The starting design is a 114-residue nanobody modelled against the UPF0250 protein DD827_04520 from Gammaproteobacteria. Nothing described here has been made or assayed, so every structure and every effect on binding is a computed prediction.

Target: MTEETENCEEDTLFEFPCEFPIKVMGADQEKLSEVLREALQQHSPECVDREFTLRPSSKGRFVGITVTITATSKPQLDAIYQALSDSKEVLVAL

Starting nanobody: QVQLVETGGGLVQPGGSLRLSCTASGFIFRAKSMTWYRQAPGKQRELVAVITGIIDFPNYTDSVRGRFTISRDNTKNMVYLQMNSLKPEDTAVYYCNVWDSDSWGQGTQVTVSS

Modelled complex:
Amino acid sequence: MTEETENCEEDTLFEFPCEFPIKVMGADQEKLSEVLREALQQHSPECVDREFTLRPSSKGRFVGITVTITATSKPQLDAIYQALSDSKEVLVAL
Amino acid sequence: QVQLVETGGGLVQPGGSLRLSCTASGFIFRAKSMTWYRQAPGKQRELVAVITGIIDFPNYTDSVRGRFTISRDNTKNMVYLQMNSLKPEDTAVYYCNVWDSDSWGQGTQVTVSS
């Protein structure tokens, strides 16, 4: 029996575990990637090797990185976002 | 279609406080990151704060960190910006939006003047 992981971005009841897309923006792609991997290593180690999707800003000054993780709780997500917010390499975390 | 209505602006002395409100419609509010931007005369619109969808995590630019607080009420589809310790350089029209939307409301004027 196959059970699909619920998408956290839908307009339905928010339940864990779910697939959660984390998006961060910053100026330096390599440093931004390192900060994101470190946050995952600390708080979602099972997802540390997940694929990053990169997209430059329309003006080319910034890069966006998206990684989708299997989120297991709100405290876990809060910890990830706090680590990202504490970094000077992160312009915004969405 | 996305609709945004900002309220709560006004004239305040330096060091004062204001609370801005934003009513949002036309999209699934709870799932979307919401933003506050501001635009001072003769300047480009700049990001002020973001609150994520789902987990409600707040982000701030350095110029307002520690002074401003973004929050949301997912039952009322509202976003707030509590502005404390206001400075003359905070004078601007403030806009809320959903992240990456091209739809803008009229904004609400905040003027900080002695």

Residues are numbered sequentially along each chain, without an antibody scheme. The binder's CDR2 makes most of the contact. Its Ile55 and Phe57 lie along the target helix bearing Tyr81, its Val50, Thr52 and Asn59 meet the strand from Val92 to Leu94, and its Ile54 rests on Cys8, Phe14 and Phe20. Arg30 and Ala31 in CDR1 touch the target's N-terminal stretch, while Trp99 in CDR3 covers target Leu94. This design is the first baseline, and each mutant is built on and compared with the baseline of the moment.

Arg30 to Tyr, Ser33 to Arg and Val50 to Ile together are predicted to render the binder far less potent. Arg30 normally hydrogen bonds to the backbone of target Thr12, Ser33 grazes Leu94, and Val50 sits against Val92. The mutant has no reliable placement on the target, so no single substitution can be blamed.

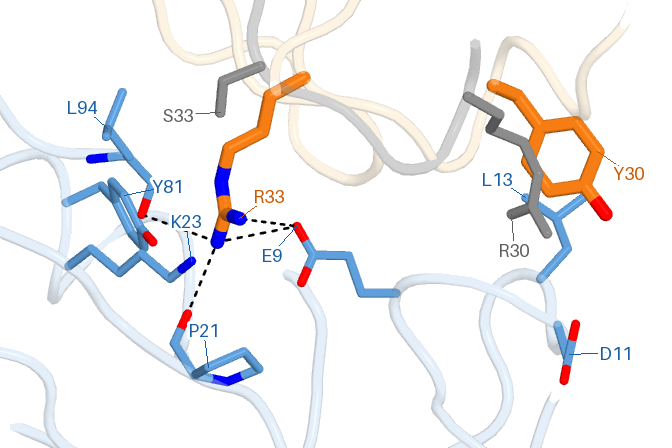
Arg30 to Tyr and Ser33 to Arg near target Asp11, Lys23 and Leu94, with old side chains gray, new ones orange and target residues blue. These views use one predicted model apiece and draw its polar contacts as dashes; the text follows the consensus of the predictions, so the two can differ.

The mutant with Ala31 to Leu and Gly53 to Arg is predicted to bind better. Leu31 touches target Glu9, as alanine does. Gly53 has no lasting contact, whereas Arg53 forms a salt bridge with Glu9, rests on Pro21 and hydrogen bonds to its backbone, despite the like charge of target Lys23 nearby. The binder's Arg30 also gains a backbone bond to Glu10. Arginine plausibly suits this acidic stretch, though neither substitution is tested alone here. The pair becomes the baseline.

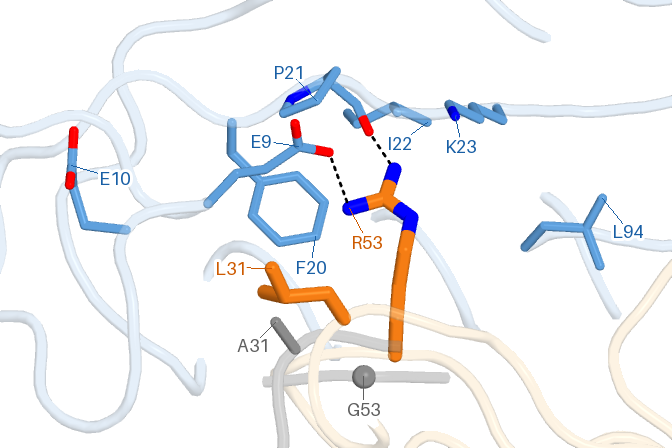
Gly53 to Arg and Ala31 to Leu near target Glu9, Pro21 and Lys23.

The predicted outcome of Ile54 to Tyr is a loss of binding. The ring keeps isoleucine's contacts with target Glu9, Phe14 and Phe20 and adds Cys8, so the contacts do not explain the loss.

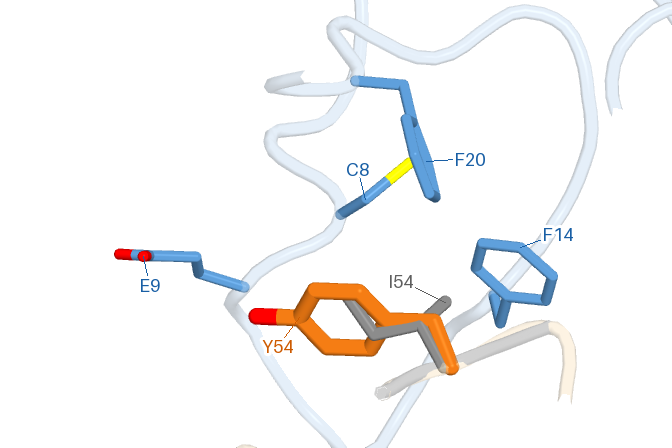
Ile54 to Tyr among target Cys8, Glu9, Phe14 and Phe20.

Once Ile55 is changed to Val, the binder is expected to grip more loosely. Valine keeps the backbone hydrogen bond to target Lys74 and lies against Lys74, Leu77 and Tyr81, but no longer reaches Phe20. Elsewhere, the binder's Arg30 lets go of Glu10 and its Ser33 of Leu94. One carbon shorter, valine probably fills this hydrophobic site less well.

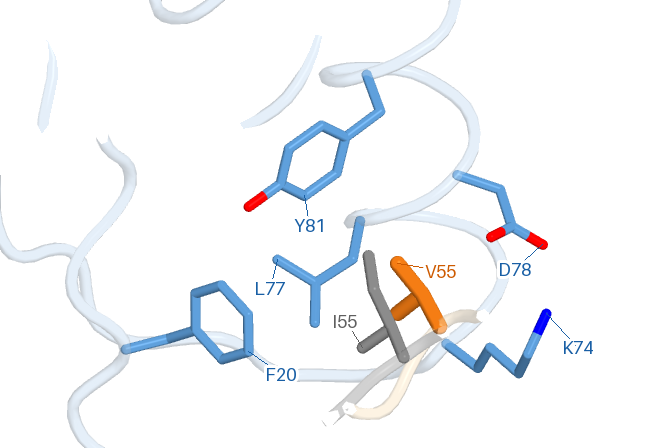
Ile55 to Val among target Phe20, Lys74, Leu77 and Tyr81.

With Arg30 to Thr, Ile54 to Asn and Phe57 to Leu in place, the binder is predicted to fall far short of the baseline. No convincing complex emerges. Shortening Arg30 may cost its bonds to the target backbone, asparagine offers little to target Phe14 and Phe20, and leucine lacks the ring that spans target Asp78, Tyr81, Gln82 and Ser85. Any of these could contribute.

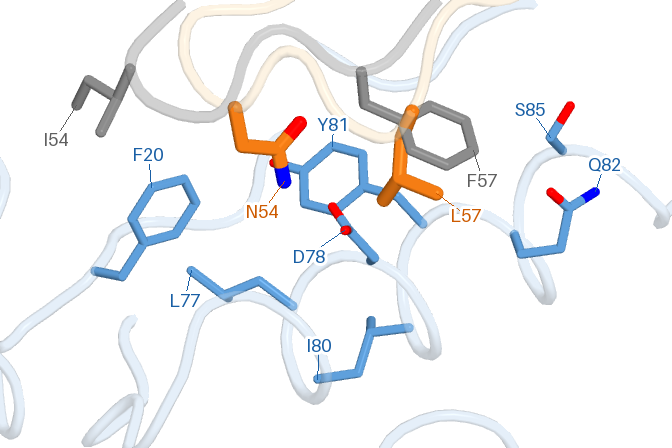
Ile54 to Asn and Phe57 to Leu, laid onto the baseline pose, near target Phe20, Tyr81 and Gln82.

For Ile28 to Asn, the computed verdict is roughly neutral. Neither side chain holds a steady contact from this CDR1 position, which may explain the tolerance. The binder's Arg30 loses target Glu10 and its Ser33 loses Leu94, to little apparent effect. The baseline stands.

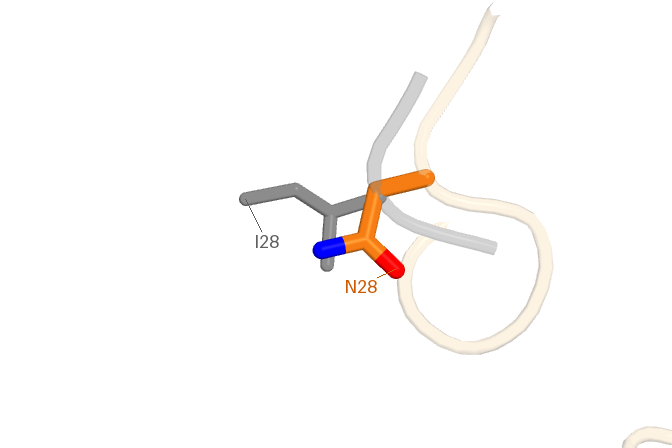
Ile28 to Asn, with no target residue close enough to be drawn.

Combining Ile28 to Asn with Ile54 to Tyr is expected to make the binder less potent. Asn28 stays clear of the target. Tyr54 adds packing and a backbone hydrogen bond at target Cys8, but the binder's Arg53 loses its salt bridge to Glu9. The result resembles that of Tyr54 alone, suggesting that tyrosine is the liability in this setting.

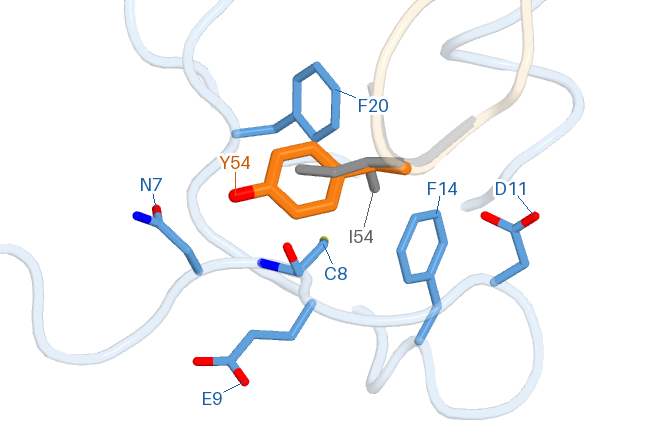
Ile54 to Tyr near target Cys8, Glu9, Phe14 and Phe20.

The mutant carrying Ser33 to Met, Phe57 to Asp and Asp100 to Pro is predicted to bind far worse. Its position on the target is unresolved. Aspartate replaces a ring lying on the helix and could repel target Asp78. Methionine might crowd the spot where Ser33 meets target Leu94, and proline might distort CDR3, although Asp100 has no stable contact to lose.

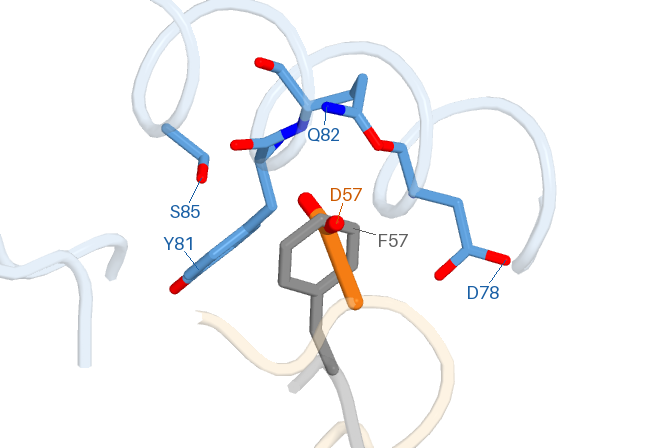
Phe57 to Asp, laid onto the baseline pose, near target Asp78, Tyr81, Gln82 and Ser85.

The expected outcome of Arg30 to Pro with Phe57 to Met is a large loss of binding. No dependable pose is found. Proline cannot donate arginine's hydrogen bonds to target Glu10 and Thr12, and flexible methionine may cover the helix less well than a flat ring. Their effects cannot be separated.

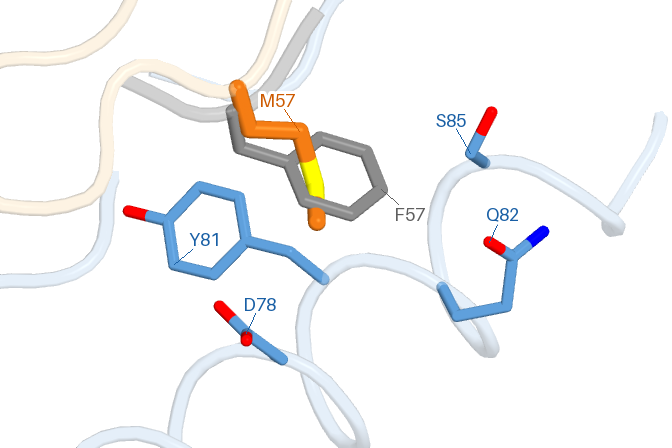
Phe57 to Met near target Asp78, Tyr81, Gln82 and Ser85.

Once Thr52 to Val, Ile54 to Tyr and Trp99 to Asp are made, the binder is predicted to grip more tightly. Val52 keeps threonine's contacts with target Tyr81 and Leu94, replacing a hydroxyl with a methyl in nonpolar surroundings. Tyr54 hydrogen bonds to the backbone of Cys8 and Glu9 and rests on Cys8, Phe14 and Phe20. Asp99 gives up tryptophan's hold on Val92 and only brushes Leu94.

Meanwhile the binder's framework Leu47 settles onto target Leu91 and Val92, and its Val50 reaches Leu94, perhaps because removing the bulky tryptophan lets the surfaces approach. Its Arg30 leaves Glu10, its Ser33 leaves Leu94, and its Arg53 is no longer close to Lys23. Tyr54 alone is unfavorable in the earlier baseline, so the gain probably depends on one or both of its companions. All three are carried forward.

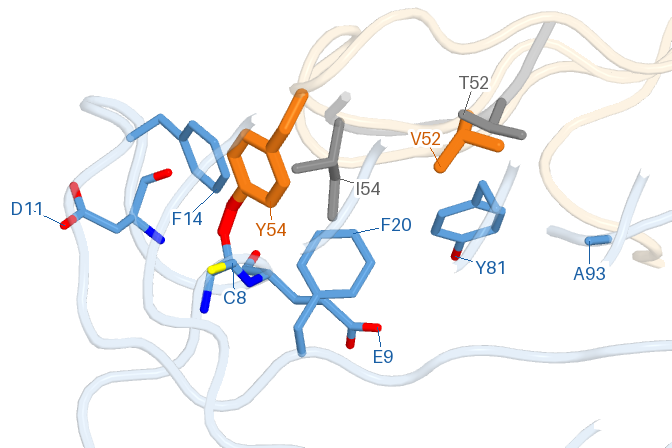
Ile54 to Tyr and Thr52 to Val near target Cys8, Glu9, Phe14, Phe20 and Tyr81.

With Leu31 to Asp, Ser33 to Arg and Val50 to Glu in place, the binder is expected to underperform the baseline badly. It finds no credible pose. Asp31 would bring a negative charge toward target Glu9, Arg33 would add bulk near Leu94, and Glu50 would put a charge against nonpolar Val92 and Leu94. Each is a plausible cause.

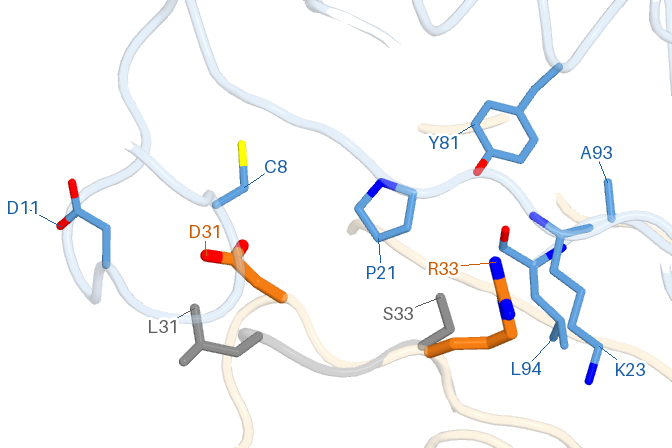
Leu31 to Asp and Ser33 to Arg, laid onto the baseline pose, near target Asp11, Lys23 and Leu94.

Made on the present baseline, Ile28 to Asn is computed to destabilize binding. Isoleucine now skims target Thr12, whereas asparagine hydrogen bonds to Asp11. The binder's Asp100 trades its contact with Leu94 for a salt bridge to target Arg55. These polar gains do not explain the loss, but the earlier neutral result shows that a substitution's effect can depend on its background.

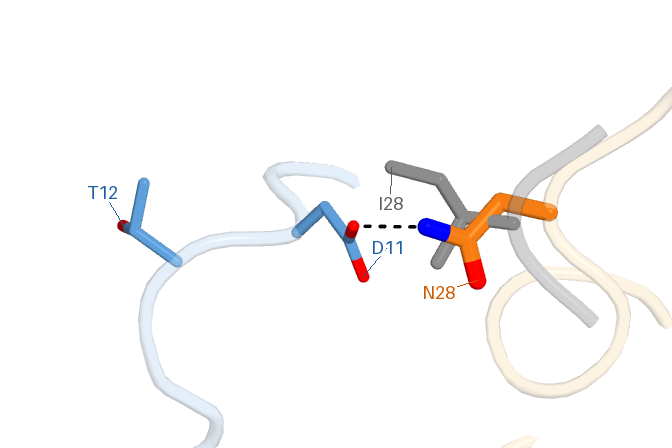
Ile28 to Asn beside target Asp11 and Thr12.

Tyr54 to Arg is predicted to render the binder less potent. Arginine hydrogen bonds to the backbone of target Cys8, Glu10 and Thr12 and still touches Phe14 and Phe20. The binder's Arg30 gains a salt bridge to Asp11, its Gln44 a hydrogen bond to Arg61, and its Ser33 a contact with Leu94. However, its Leu47 leaves Leu91 and its Asn59 releases Ala93. The hold on that strand may be worth more than the new bonds.

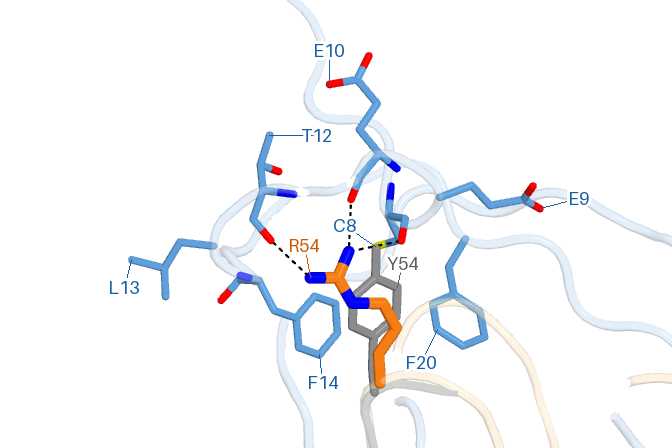
Tyr54 to Arg near target Cys8, Glu10, Thr12, Phe14 and Phe20.

The Leu31 to Ala mutant, which restores the starting residue, is expected to bind better. Leucine's contact with target Glu9 disappears, alanine makes no steady one, and the binder's Tyr54 comes away from Phe20. Lost contacts do not account for a gain, though leucine may be an awkward neighbor for the acidic stretch. The result hints that Arg53 supplied the earlier pair's benefit. Ala31 enters the baseline.

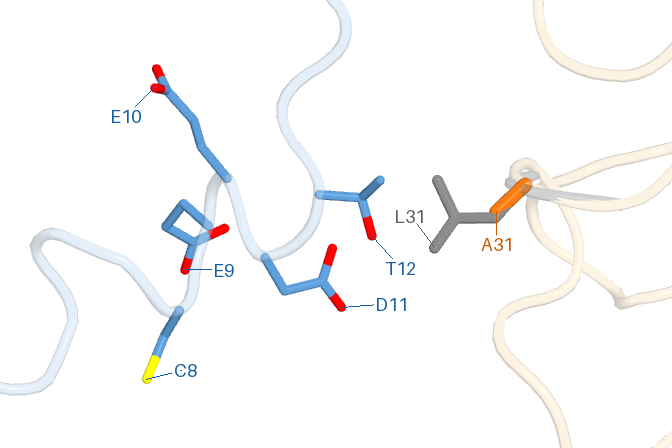
Leu31 to Ala near target Glu9, Glu10 and Asp11.

The predicted outcome of Arg53 to Ile with Phe57 to Trp is a large loss of binding. Arg53 by now lies against target Phe20, and isoleucine finds no steady partner. Trp57 meets Tyr81 and Gln82 as phenylalanine does, but the whole binder shifts. Its Lys32 reaches target Pro21, while its Leu47 leaves Met25 and its Thr61 leaves Leu91. Either the lost reach or the larger ring could cause the displacement.

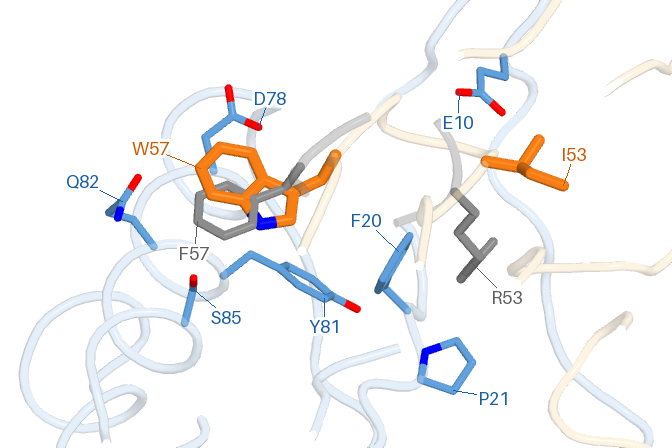
Phe57 to Trp and Arg53 to Ile near target Phe20, Pro21, Tyr81 and Gln82.

Once Val52 to Asn and Tyr54 to Phe are made, the binder is expected to grip far more loosely. The model yields no trustworthy arrangement. Phenylalanine retains a ring that could meet target Phe14, whereas asparagine brings a polar amide to Tyr81 and Leu94. Asn52 is thus the likelier cause, although it is not tested alone.

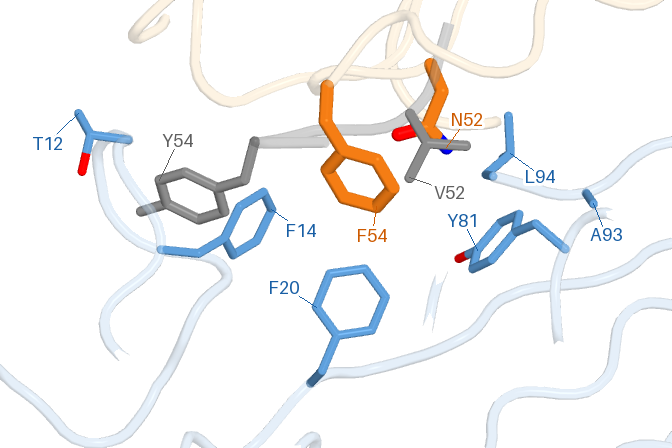
Tyr54 to Phe and Val52 to Asn near target Phe14, Tyr81 and Leu94.

With Tyr54 changed to Trp, the binder is predicted to roughly match the baseline. Tryptophan keeps the contact with target Phe14 and extends to Leu13. This loop apparently accommodates a larger ring without rewarding it, and Tyr54 stays.

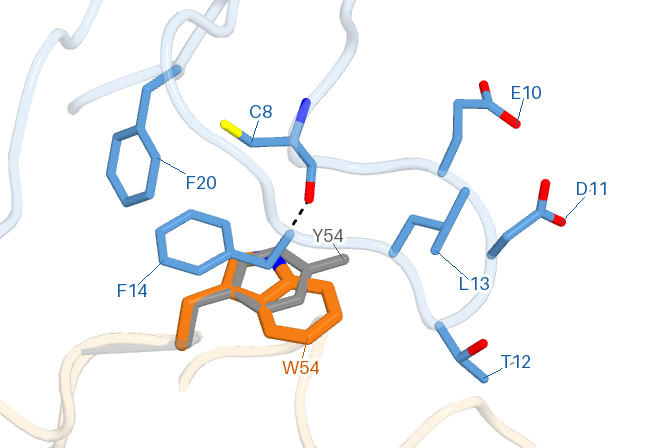
Tyr54 to Trp beside target Leu13 and Phe14.

For Val50 to Leu with Ile55 to Gln, the computed verdict is strongly destabilizing. No well-defined complex forms. Leucine may be too bulky where valine meets target Val92 and Leu94, and glutamine is a polar replacement for an isoleucine nestled against Lys74, Leu77 and Tyr81. Either could be responsible.

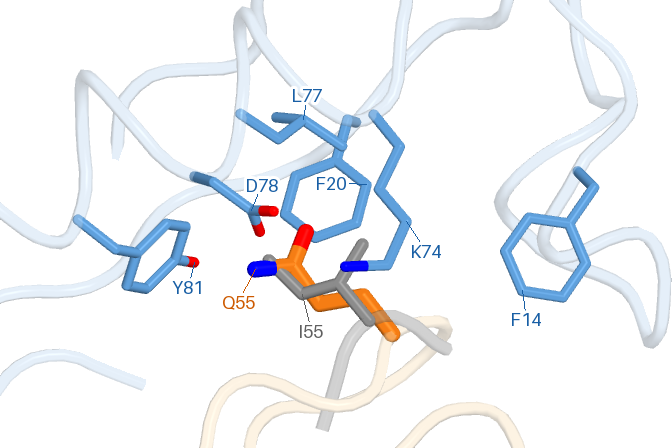
Ile55 to Gln near target Lys74, Leu77 and Tyr81.

The best design overall is the baseline reached with Leu31 to Ala. It differs from the start by Thr52 to Val, Gly53 to Arg, Ile54 to Tyr and Trp99 to Asp, and is predicted to bind far better, through a confidently modelled interface.

Final nanobody: QVQLVETGGGLVQPGGSLRLSCTASGFIFRAKSMTWYRQAPGKQRELVAVIVRYIDFPNYTDSVRGRFTISRDNTKNMVYLQMNSLKPEDTAVYYCNVDDSDSWGQGTQVTVSS

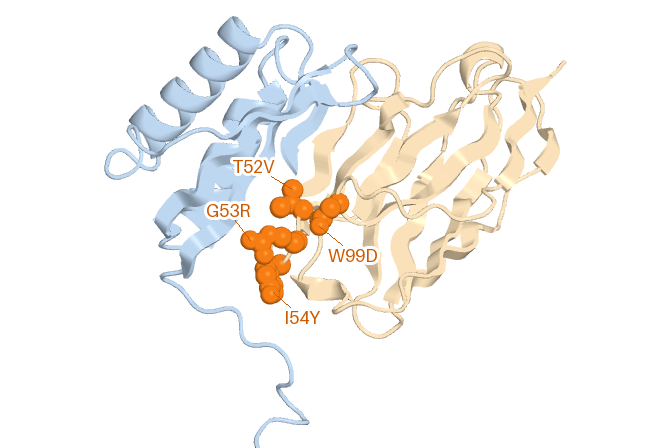
The whole final complex, with the target pale blue, the binder pale orange and side chains that differ from the start as orange spheres.

The predictions favor a mostly nonpolar surface spanning the target's helix and strands. On the helix, they favor the binder's Ile55 against Lys74, Leu77 and Tyr81, and its Phe57 against Tyr81 and Gln82. Compact valines at binder positions 50 and 52 cover Val92, Leu94 and Tyr81 between them, while Leu47 lies on Met25, Leu91 and Val92. At the margins, the binder's Asn59 bonds to the backbone of Ala93 and its Asp100 pairs with Lys23. The favored design also has a long arginine at 53 reaching target Phe20, a small residue at 31, and tyrosine or tryptophan at 54 on target Phe14, though tyrosine is favored over isoleucine only in company with Val52 and Asp99.

The predictions disfavor shortening Ile55, placing arginine at 54 and, in the later background, placing asparagine at 28. More tentatively, since the evidence comes from combined substitutions, they disfavor replacing Arg30 or Phe57, enlarging Ser33 or Val50, and putting amides or charges at 50, 52 or 55. Extra hydrogen bonds to the target's acidic N-terminal stretch are no dependable route to tighter predicted binding, particularly when they come at the expense of contact with the strand.